# Mutating a minibinder against a DUF1636 protein

The target, a DUF1636 domain-containing protein from Burkholderiales: MTTEVLVCVTCRAAEASREAPRAGRLLFEAIQEKAFCDELPLTVRPIECMSGCSRSCTVAFQAPGKHSYLFGDLVADKDSIKQILDCAQLHATSGDGLLPRDKRPERLQNGLIARLPAPLS

The starting binder, 83 residues long: GNERRLRRLRREAKGASKRAKKAMWWMLNGYEPVEIELTRKELERVARILRKVFGKEAEIDIKSKHLAILRRKSGNEVIVEIV

The predicted pose of the binder on its target:
């Protein structure tokens, strides 16, 4: 299993109409599309938001045997999509999944919500 | 989730052009019609892969020598300008 990029698809932008597409859904679609088109060795999956709505949009990285990360305050723009995928690739190449703040792309430096140790085997 | 179909589509589309892959990805996950330029050869590869992955659910409708429409029963639609 490669690094999974989990994107919350239920979050909305703060001022968005309820009739507008959800910001998290747009982010998920863009990330999965770019990963597919660029043939990146990542698995991009949707998840339903689990209390991260005040920090939307949220993205998590996880992989067997690695630290997991939950990031918030992300947006569905081109720079964020690139930086999320660049950071996911750093996670994928890291043996233990640790991502020191100064090694993460700018958009993922200050928005960390949680870091969890690898699941027990 | 279309995780099984996405995995198969990744395997079948490996090495295809980025615009051909975009067309196939939008057939799987698209939420609105999209217009994409493909050469005839790219369209032929896309059509073959879509038939393998989606079977009879996928419709490839050649409207003219310059226009095709790719559809799923789910309503996903890709408008192809044949270049």
């Amino acid at each position: 299993m490669t690094t999974e990029v989990l994107v919350c698809v239920t979050c909305r932008a703060a001022e968005a109409s309820r009739e507008a597409p959800r910001a998290g859904r747009l982010l998920f679609e863009a990330i999965q599309e770019k990963a597919f088109c660029d043939e990146l060795p990542l698995t991009v999956r949707p998840i339903e938001c689990m209390s991260g709505c005040s920090r939307s949009c949220t993205v998590a990285f996880q992989a067997p045997g690695k630290h997991s990360y939950l990031f918030g305050d992300l947006v569905a723009d081109k720079d964020s999509i690139k930086q999320i995928l660049d950071c996911a690739q750093l996670h994928a190449t890291s043996g233990d999944g640790l991502l020191p703040r100064d090694k993460r792309p700018e958009r993922l430096q200050n928005g960390l919500i949680a870091r969890l140790p690898a699941p027990l085997s | 989730g279309n995780e099984r179909r996405l995995r198969r589509l990744r395997r079948e589309a490996k090495g295809a052009s980025k615009r051909a892959k975009k067309a196939m990805w939008w057939m799987l996950n698209g939420y609105e019609p999209v217009e994409i330029e493909l050469t005839r050869k790219e369209l032929e590869r896309v059509a073959r892969i879509l038939r393998k992955v989606f079977g009879k659910e996928a419709e490839i409708d050649i409207k003219s020598k310059h226009l095709a429409i790719l559809r799923r029963k789910s309503g996903n639609e890709v408008i192809v300008e044949i270049v």

The site is a target helix bearing Glu29, Gln32, Glu33, Phe36, Cys37 and Asp38, followed by a loop beginning at Glu39. The binder meets this acidic surface with its first two helices and neighboring loops. All structures and outcomes here are computed predictions, not measurements. Each design mutates the working design, the best binder so far.

## Arginine 10 to valine, lysine 21 to tryptophan, tryptophan 25 to tyrosine, tryptophan 26 to lysine

Where these mutations are made, predicted affinity falls steeply. The binder's Arg10, Lys21 and Trp25 originally surround target Phe36, whereas the mutant cannot be placed reliably. No one mutation can be blamed.

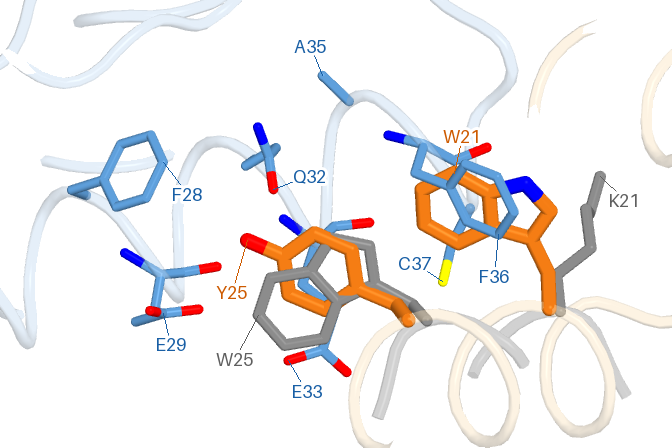
Tryptophan 25 to tyrosine and lysine 21 to tryptophan, overlaid on the earlier pose, with old side chains gray, new ones orange, and target residues including Phe36 blue. Here and below, any dashes link polar atoms that lie close in one sampled model; some don't hold up in repeat predictions, and the text doesn't count them.

## Lysine 21 to valine

Modelled binding under this mutation is severely impaired. From the second helix, Lys21 lies against target Phe36, hydrogen bonds to the Cys37 backbone and forms a salt bridge with Glu39. Valine yields no dependable pose, probably because it lacks both reach and charge.

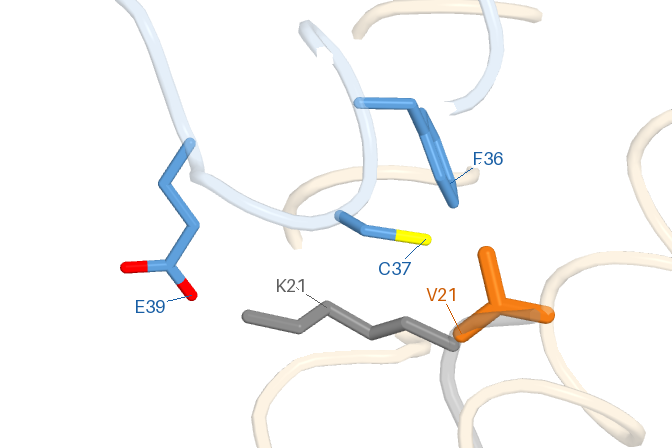
Lysine 21 to valine, with target Phe36, Cys37 and Glu39.

## Glutamate 3 to proline, alanine 13 to leucine, lysine 18 to arginine, tyrosine 31 to lysine

These changes seem to hurt predicted binding badly. Originally, Glu3 and Lys18 pair with target Arg45 and Asp38, and the binder's Tyr31 rests on target Glu29. The mutant's placement is too uncertain to reveal a cause.

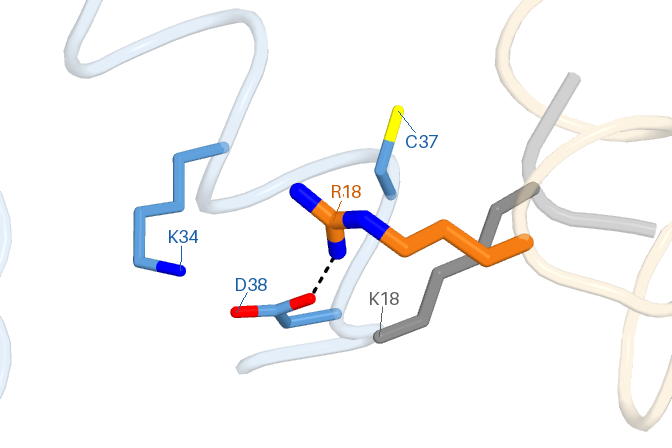
Lysine 18 to arginine, with target Lys34, Cys37 and Asp38.

## Glutamate 3 to phenylalanine, leucine 9 to lysine, lysine 14 to isoleucine, glycine 15 to lysine

These changes are made together, and the computed outcome is a large decline. Leu9 had covered target Phe36, and the Gly15 backbone had bonded to target Glu39. No convincing complex remains. Burying a charge or replacing a flexible loop glycine could each contribute.

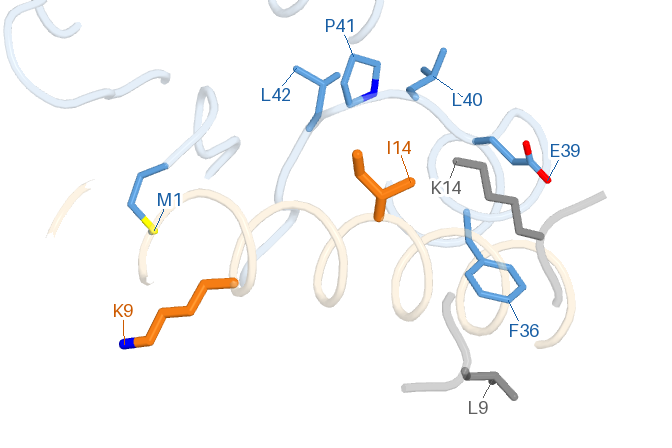
Leucine 9 to lysine and lysine 14 to isoleucine, overlaid on the earlier pose near target Phe36 and Glu39.

## Arginine 10 to leucine, alanine 13 to isoleucine, lysine 14 to tyrosine, asparagine 29 to leucine

The predicted effect of this set is strongly detrimental, leaving no trustworthy pose. Leucine side chains cannot reproduce the hydrogen bonds from Arg10 to the backbone of target Leu40 and Leu42, or from Asn29 to target Gln32, which may be part of the cause.

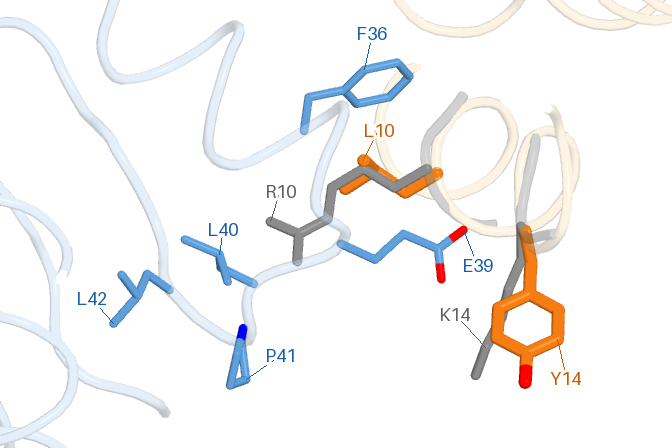
Arginine 10 to leucine and lysine 14 to tyrosine, overlaid on the earlier pose near target Phe36, Glu39 and Leu40.

## Glutamate 3 to asparagine

Carrying this mutation, the binder is expected to be weaker than the working design. Neutral asparagine gives up the first helix's salt bridge to target Arg45. Trp25 also loses its bond to target Gln32, and Tyr31 leaves target Glu29, suggesting that the disturbance spreads.

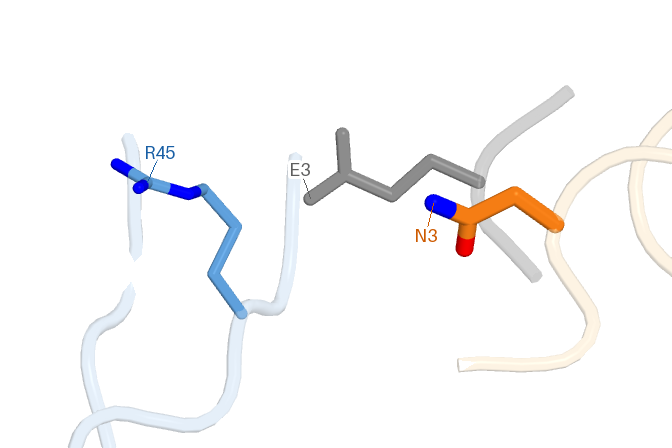
Glutamate 3 to asparagine, with target Arg45.

## Lysine 14 to glutamine

Where this mutation is made, predicted affinity is preserved. Either loop residue only grazes target Glu39, so the charge apparently adds little. Lys14 stays.

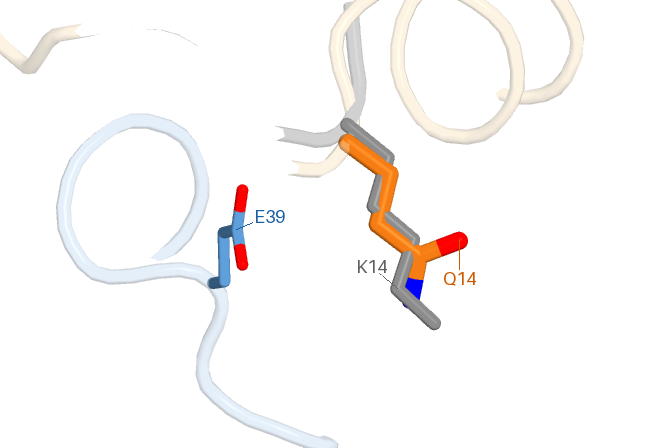
Lysine 14 to glutamine, with target Glu39.

## Leucine 6 to serine

Computed binding under this mutation is greatly impaired. Leu6, in the first helix, nestles against target Gln32 and Phe36. Small, polar serine presumably cannot supply that nonpolar cover, and the binder finds no well-defined position.

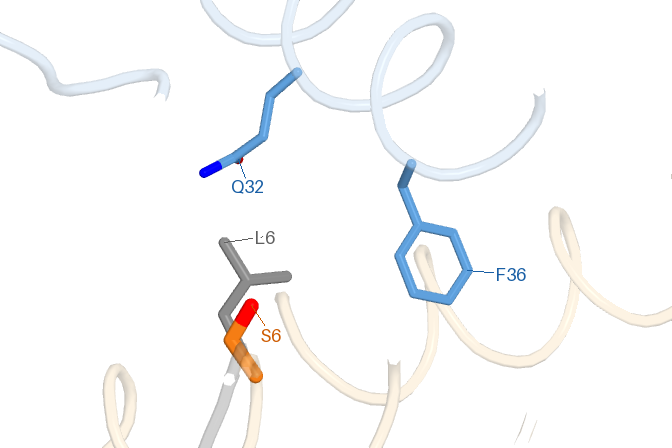
Leucine 6 to serine, with target Gln32 and Phe36.

## Tryptophan 25 to tyrosine

This change seems to help predicted binding, and it enters the working design. Like tryptophan, tyrosine reaches from the second helix across target Gln32, Glu33 and Phe36 and hydrogen bonds to Gln32. Neither it nor the binder's Tyr31 now packs against target Glu29. The contacts do not readily explain the gain, though the smaller ring may fit more comfortably. The first design also contained this mutation, where its companions masked the benefit.

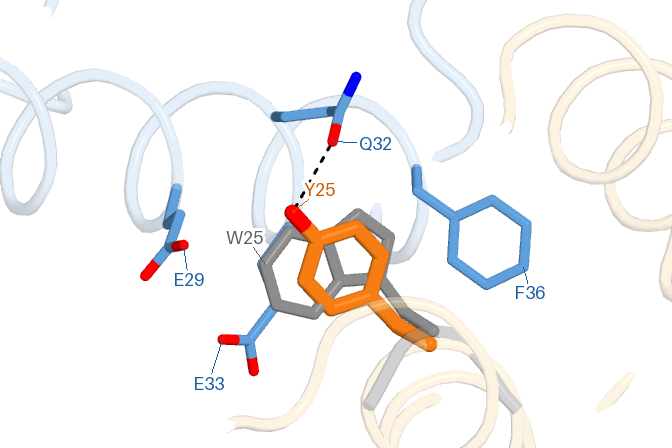
Tryptophan 25 to tyrosine, with target Glu29, Gln32, Glu33 and Phe36.

## Arginine 7 to glutamate, tryptophan 26 to arginine, serine 64 to asparagine, histidine 66 to asparagine

These changes are made together, and the computed outcome is an improvement. All four are carried forward. Arg26 replaces tryptophan's hydrogen bond to target Glu33 with a salt bridge, while the other mutated positions make no lasting target contact. The charge pair is a plausible cause, but it is not tested alone.

Elsewhere, Lys22 settles against target Glu33 and Tyr31 against target Leu26. In this working design, Tyr25 also bonds to the backbone of target Glu29.

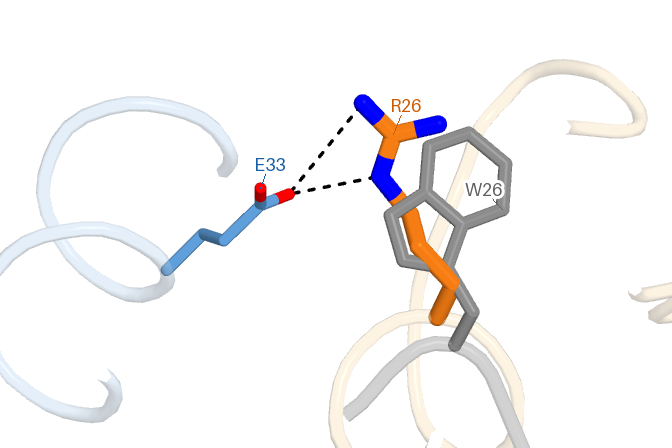
Tryptophan 26 to arginine, with target Glu33.

## Tyrosine 25 to aspartate

The predicted effect of this mutation is highly detrimental. Aspartate still bonds to target Gln32 and touches Phe36, but loses the ring's broader packing and the bond to the Glu29 backbone. It also brings negative charge near target Glu33, where repulsion probably adds to the cost.

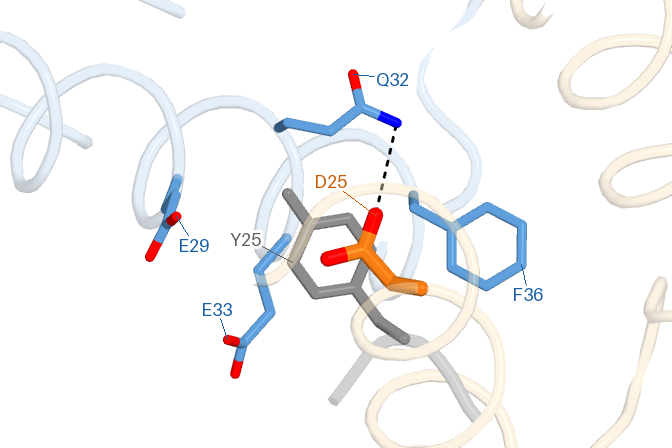
Tyrosine 25 to aspartate, with target Gln32, Glu33 and Phe36.

## Tyrosine 25 to tryptophan

Carrying tryptophan again, the binder is expected to be far weaker than the working design. The ring still packs, but the hydrogen bonds to target Glu29 and Gln32 vanish. The binder's Leu6 and Asn29 also lose their interactions with Gln32, suggesting that the bulkier ring unsettles its neighbors.

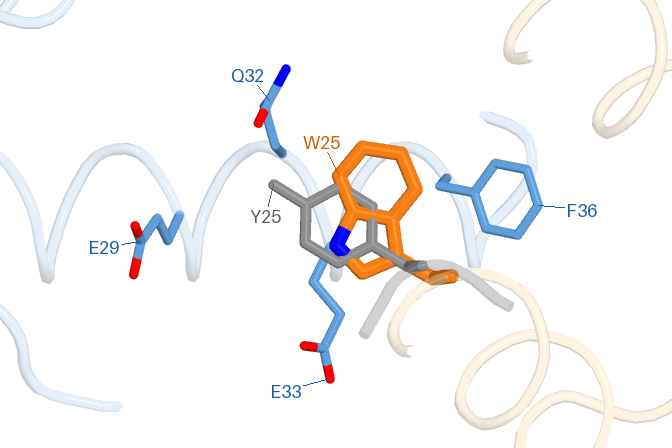
Tyrosine 25 to tryptophan, with target Glu29, Gln32 and Phe36.

## Arginine 40 to lysine

Where this mutation is made, modelled affinity holds level. Neither side chain engages the target steadily from the binder's third helix, and Arg40 stays.

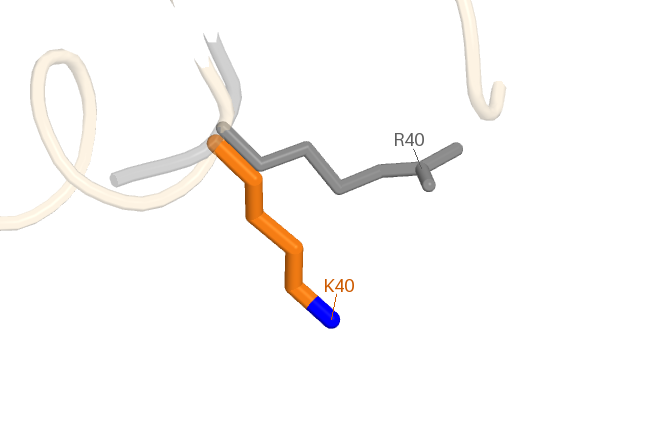
Arginine 40 to lysine, with no target residue close enough to draw.

## Tyrosine 25 to phenylalanine

Predicted binding under this mutation is impaired. Phenylalanine keeps the packing against target Gln32, Glu33 and Phe36 but loses the hydrogen bonds to Glu29 and Gln32. Because only a hydroxyl is removed, this is good evidence that the group contributes something beyond the ring.

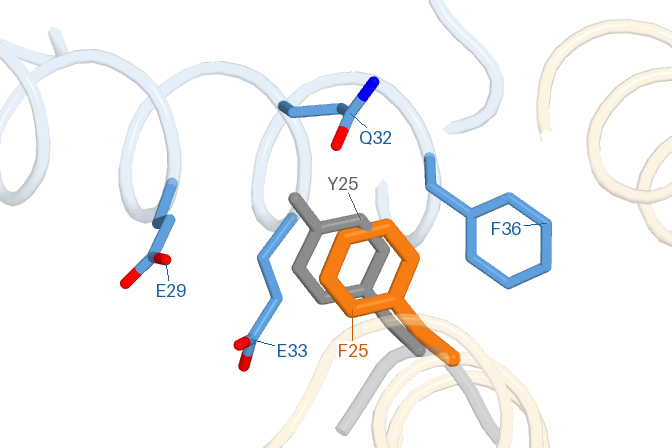
Tyrosine 25 to phenylalanine, with target Glu29, Gln32 and Phe36.

## Leucine 6 to tryptophan, glycine 15 to histidine, lysine 21 to methionine, tyrosine 25 to serine

These changes seem to hurt computed binding greatly. Trp6 and His15 retain their predecessors' contacts. Met21 packs like lysine but lacks its bonds to target Cys37 and Glu39, while Ser25 bonds to target Glu33 instead of Glu29 and Gln32. The missing charge and ring are likely contributors, although this design cannot separate them.

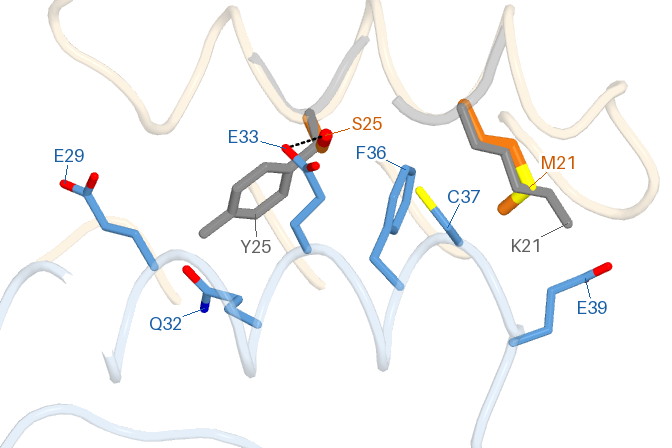
Lysine 21 to methionine and tyrosine 25 to serine, with target Glu33, Phe36 and Glu39.

## Asparagine 29 to phenylalanine

This loop residue is changed, and the predicted outcome is a sharp decline. A hydrogen bond to target Gln32 gives way to packing against Gln32, Glu33 and Phe36, and the binder adopts a different pose. The new ring may compete for the surface that its own Tyr25 occupies.

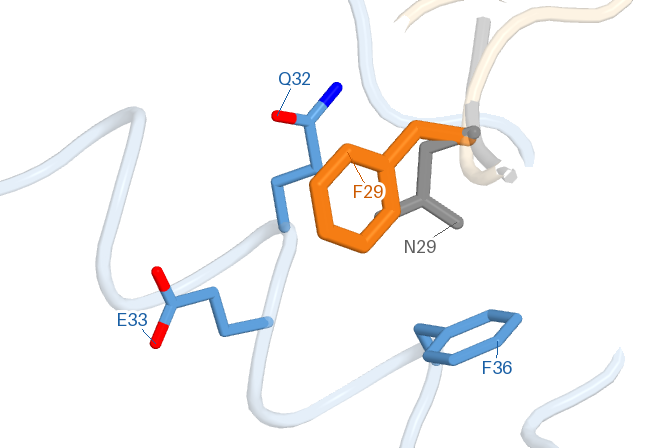
Asparagine 29 to phenylalanine, with the old binder overlaid on the new pose near target Gln32, Glu33 and Phe36.

## Lysine 22 to glutamate

The modelled effect of this mutation is detrimental. Lys22, in the second helix, lies against target Glu33. Glutamate puts like charges together there, and they presumably repel.

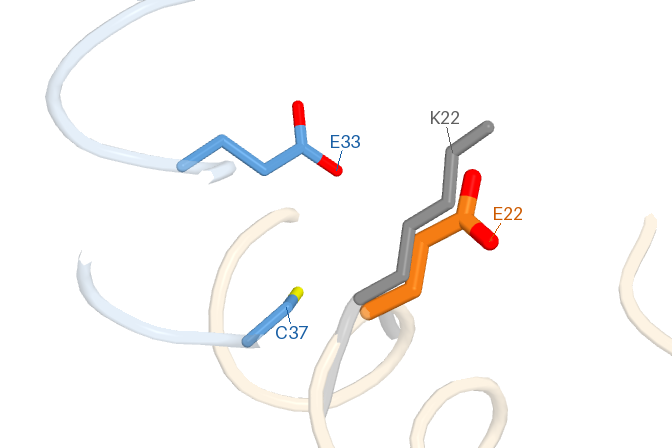
Lysine 22 to glutamate, with target Glu33 and Cys37.

## Lysine 18 to asparagine

Carrying this mutation, the binder is expected to bind about as well as the working design. The salt bridge to target Asp38 dwindles to a glancing contact, while Arg26 gains packing against target Glu33. The bridge may be worth little, or its loss may be offset. Lys18 stays.

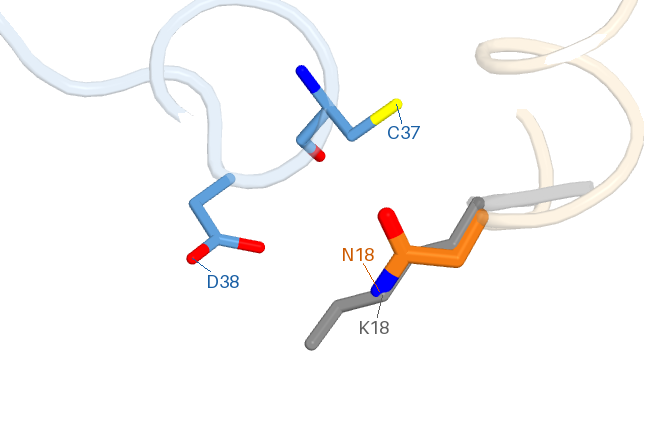
Lysine 18 to asparagine, with target Cys37 and Asp38.

## Tyrosine 31 to isoleucine

Where this mutation is made, predicted affinity is essentially unchanged. The loop residue trades packing against target Pro21 and Leu26 for packing against Glu29, apparently an even exchange. Tyr31 stays.

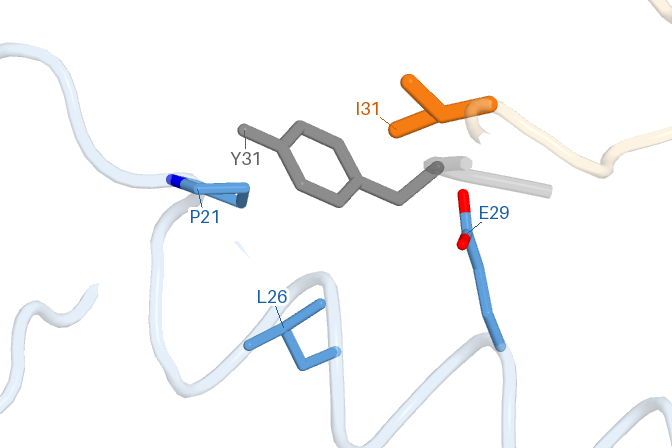
Tyrosine 31 to isoleucine, with target Pro21, Leu26 and Glu29.

## The resulting binder

The best design overall: GNERRLERLRREAKGASKRAKKAMYRMLNGYEPVEIELTRKELERVARILRKVFGKEAEIDIKNKNLAILRRKSGNEVIVEIV

It combines tryptophan 25 to tyrosine with arginine 7 to glutamate, tryptophan 26 to arginine, serine 64 to asparagine and histidine 66 to asparagine. Its interface is confidently modelled, and its predicted binding is far better than the starting binder's.

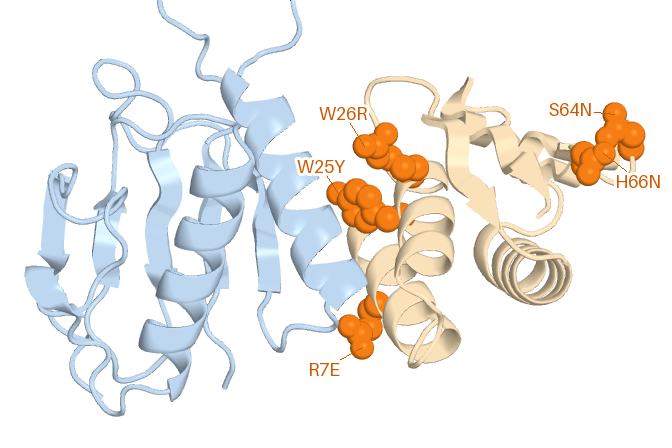
The whole final complex, with the target pale blue, the binder pale orange and the mutated side chains as orange spheres.

## What this target wants from a binder

The predictions favor enclosing target Phe36 with nonpolar surface from the binder's Leu6, Leu9, Arg10, Lys21 and Tyr25. Single mutations support leucine at 6, a long, positive lysine at 21, and tyrosine at 25, which combines a ring with a hydrogen-bonding hydroxyl. The evidence for positions 9 and 10 is indirect.

Around this core, they favor a small polar residue at 29 for target Gln32 and positive side chains at 22 and probably 26 for target Glu33. Glutamate is preferred to asparagine at 3, although its salt bridge is not among the final contacts. Positions 14, 18, 31 and 40 tolerate the single mutations tried.

The changes to avoid are acidic residues beside target Glu33, short side chains at 6 or 21, tryptophan or phenylalanine at 25, and a bulky ring at 29.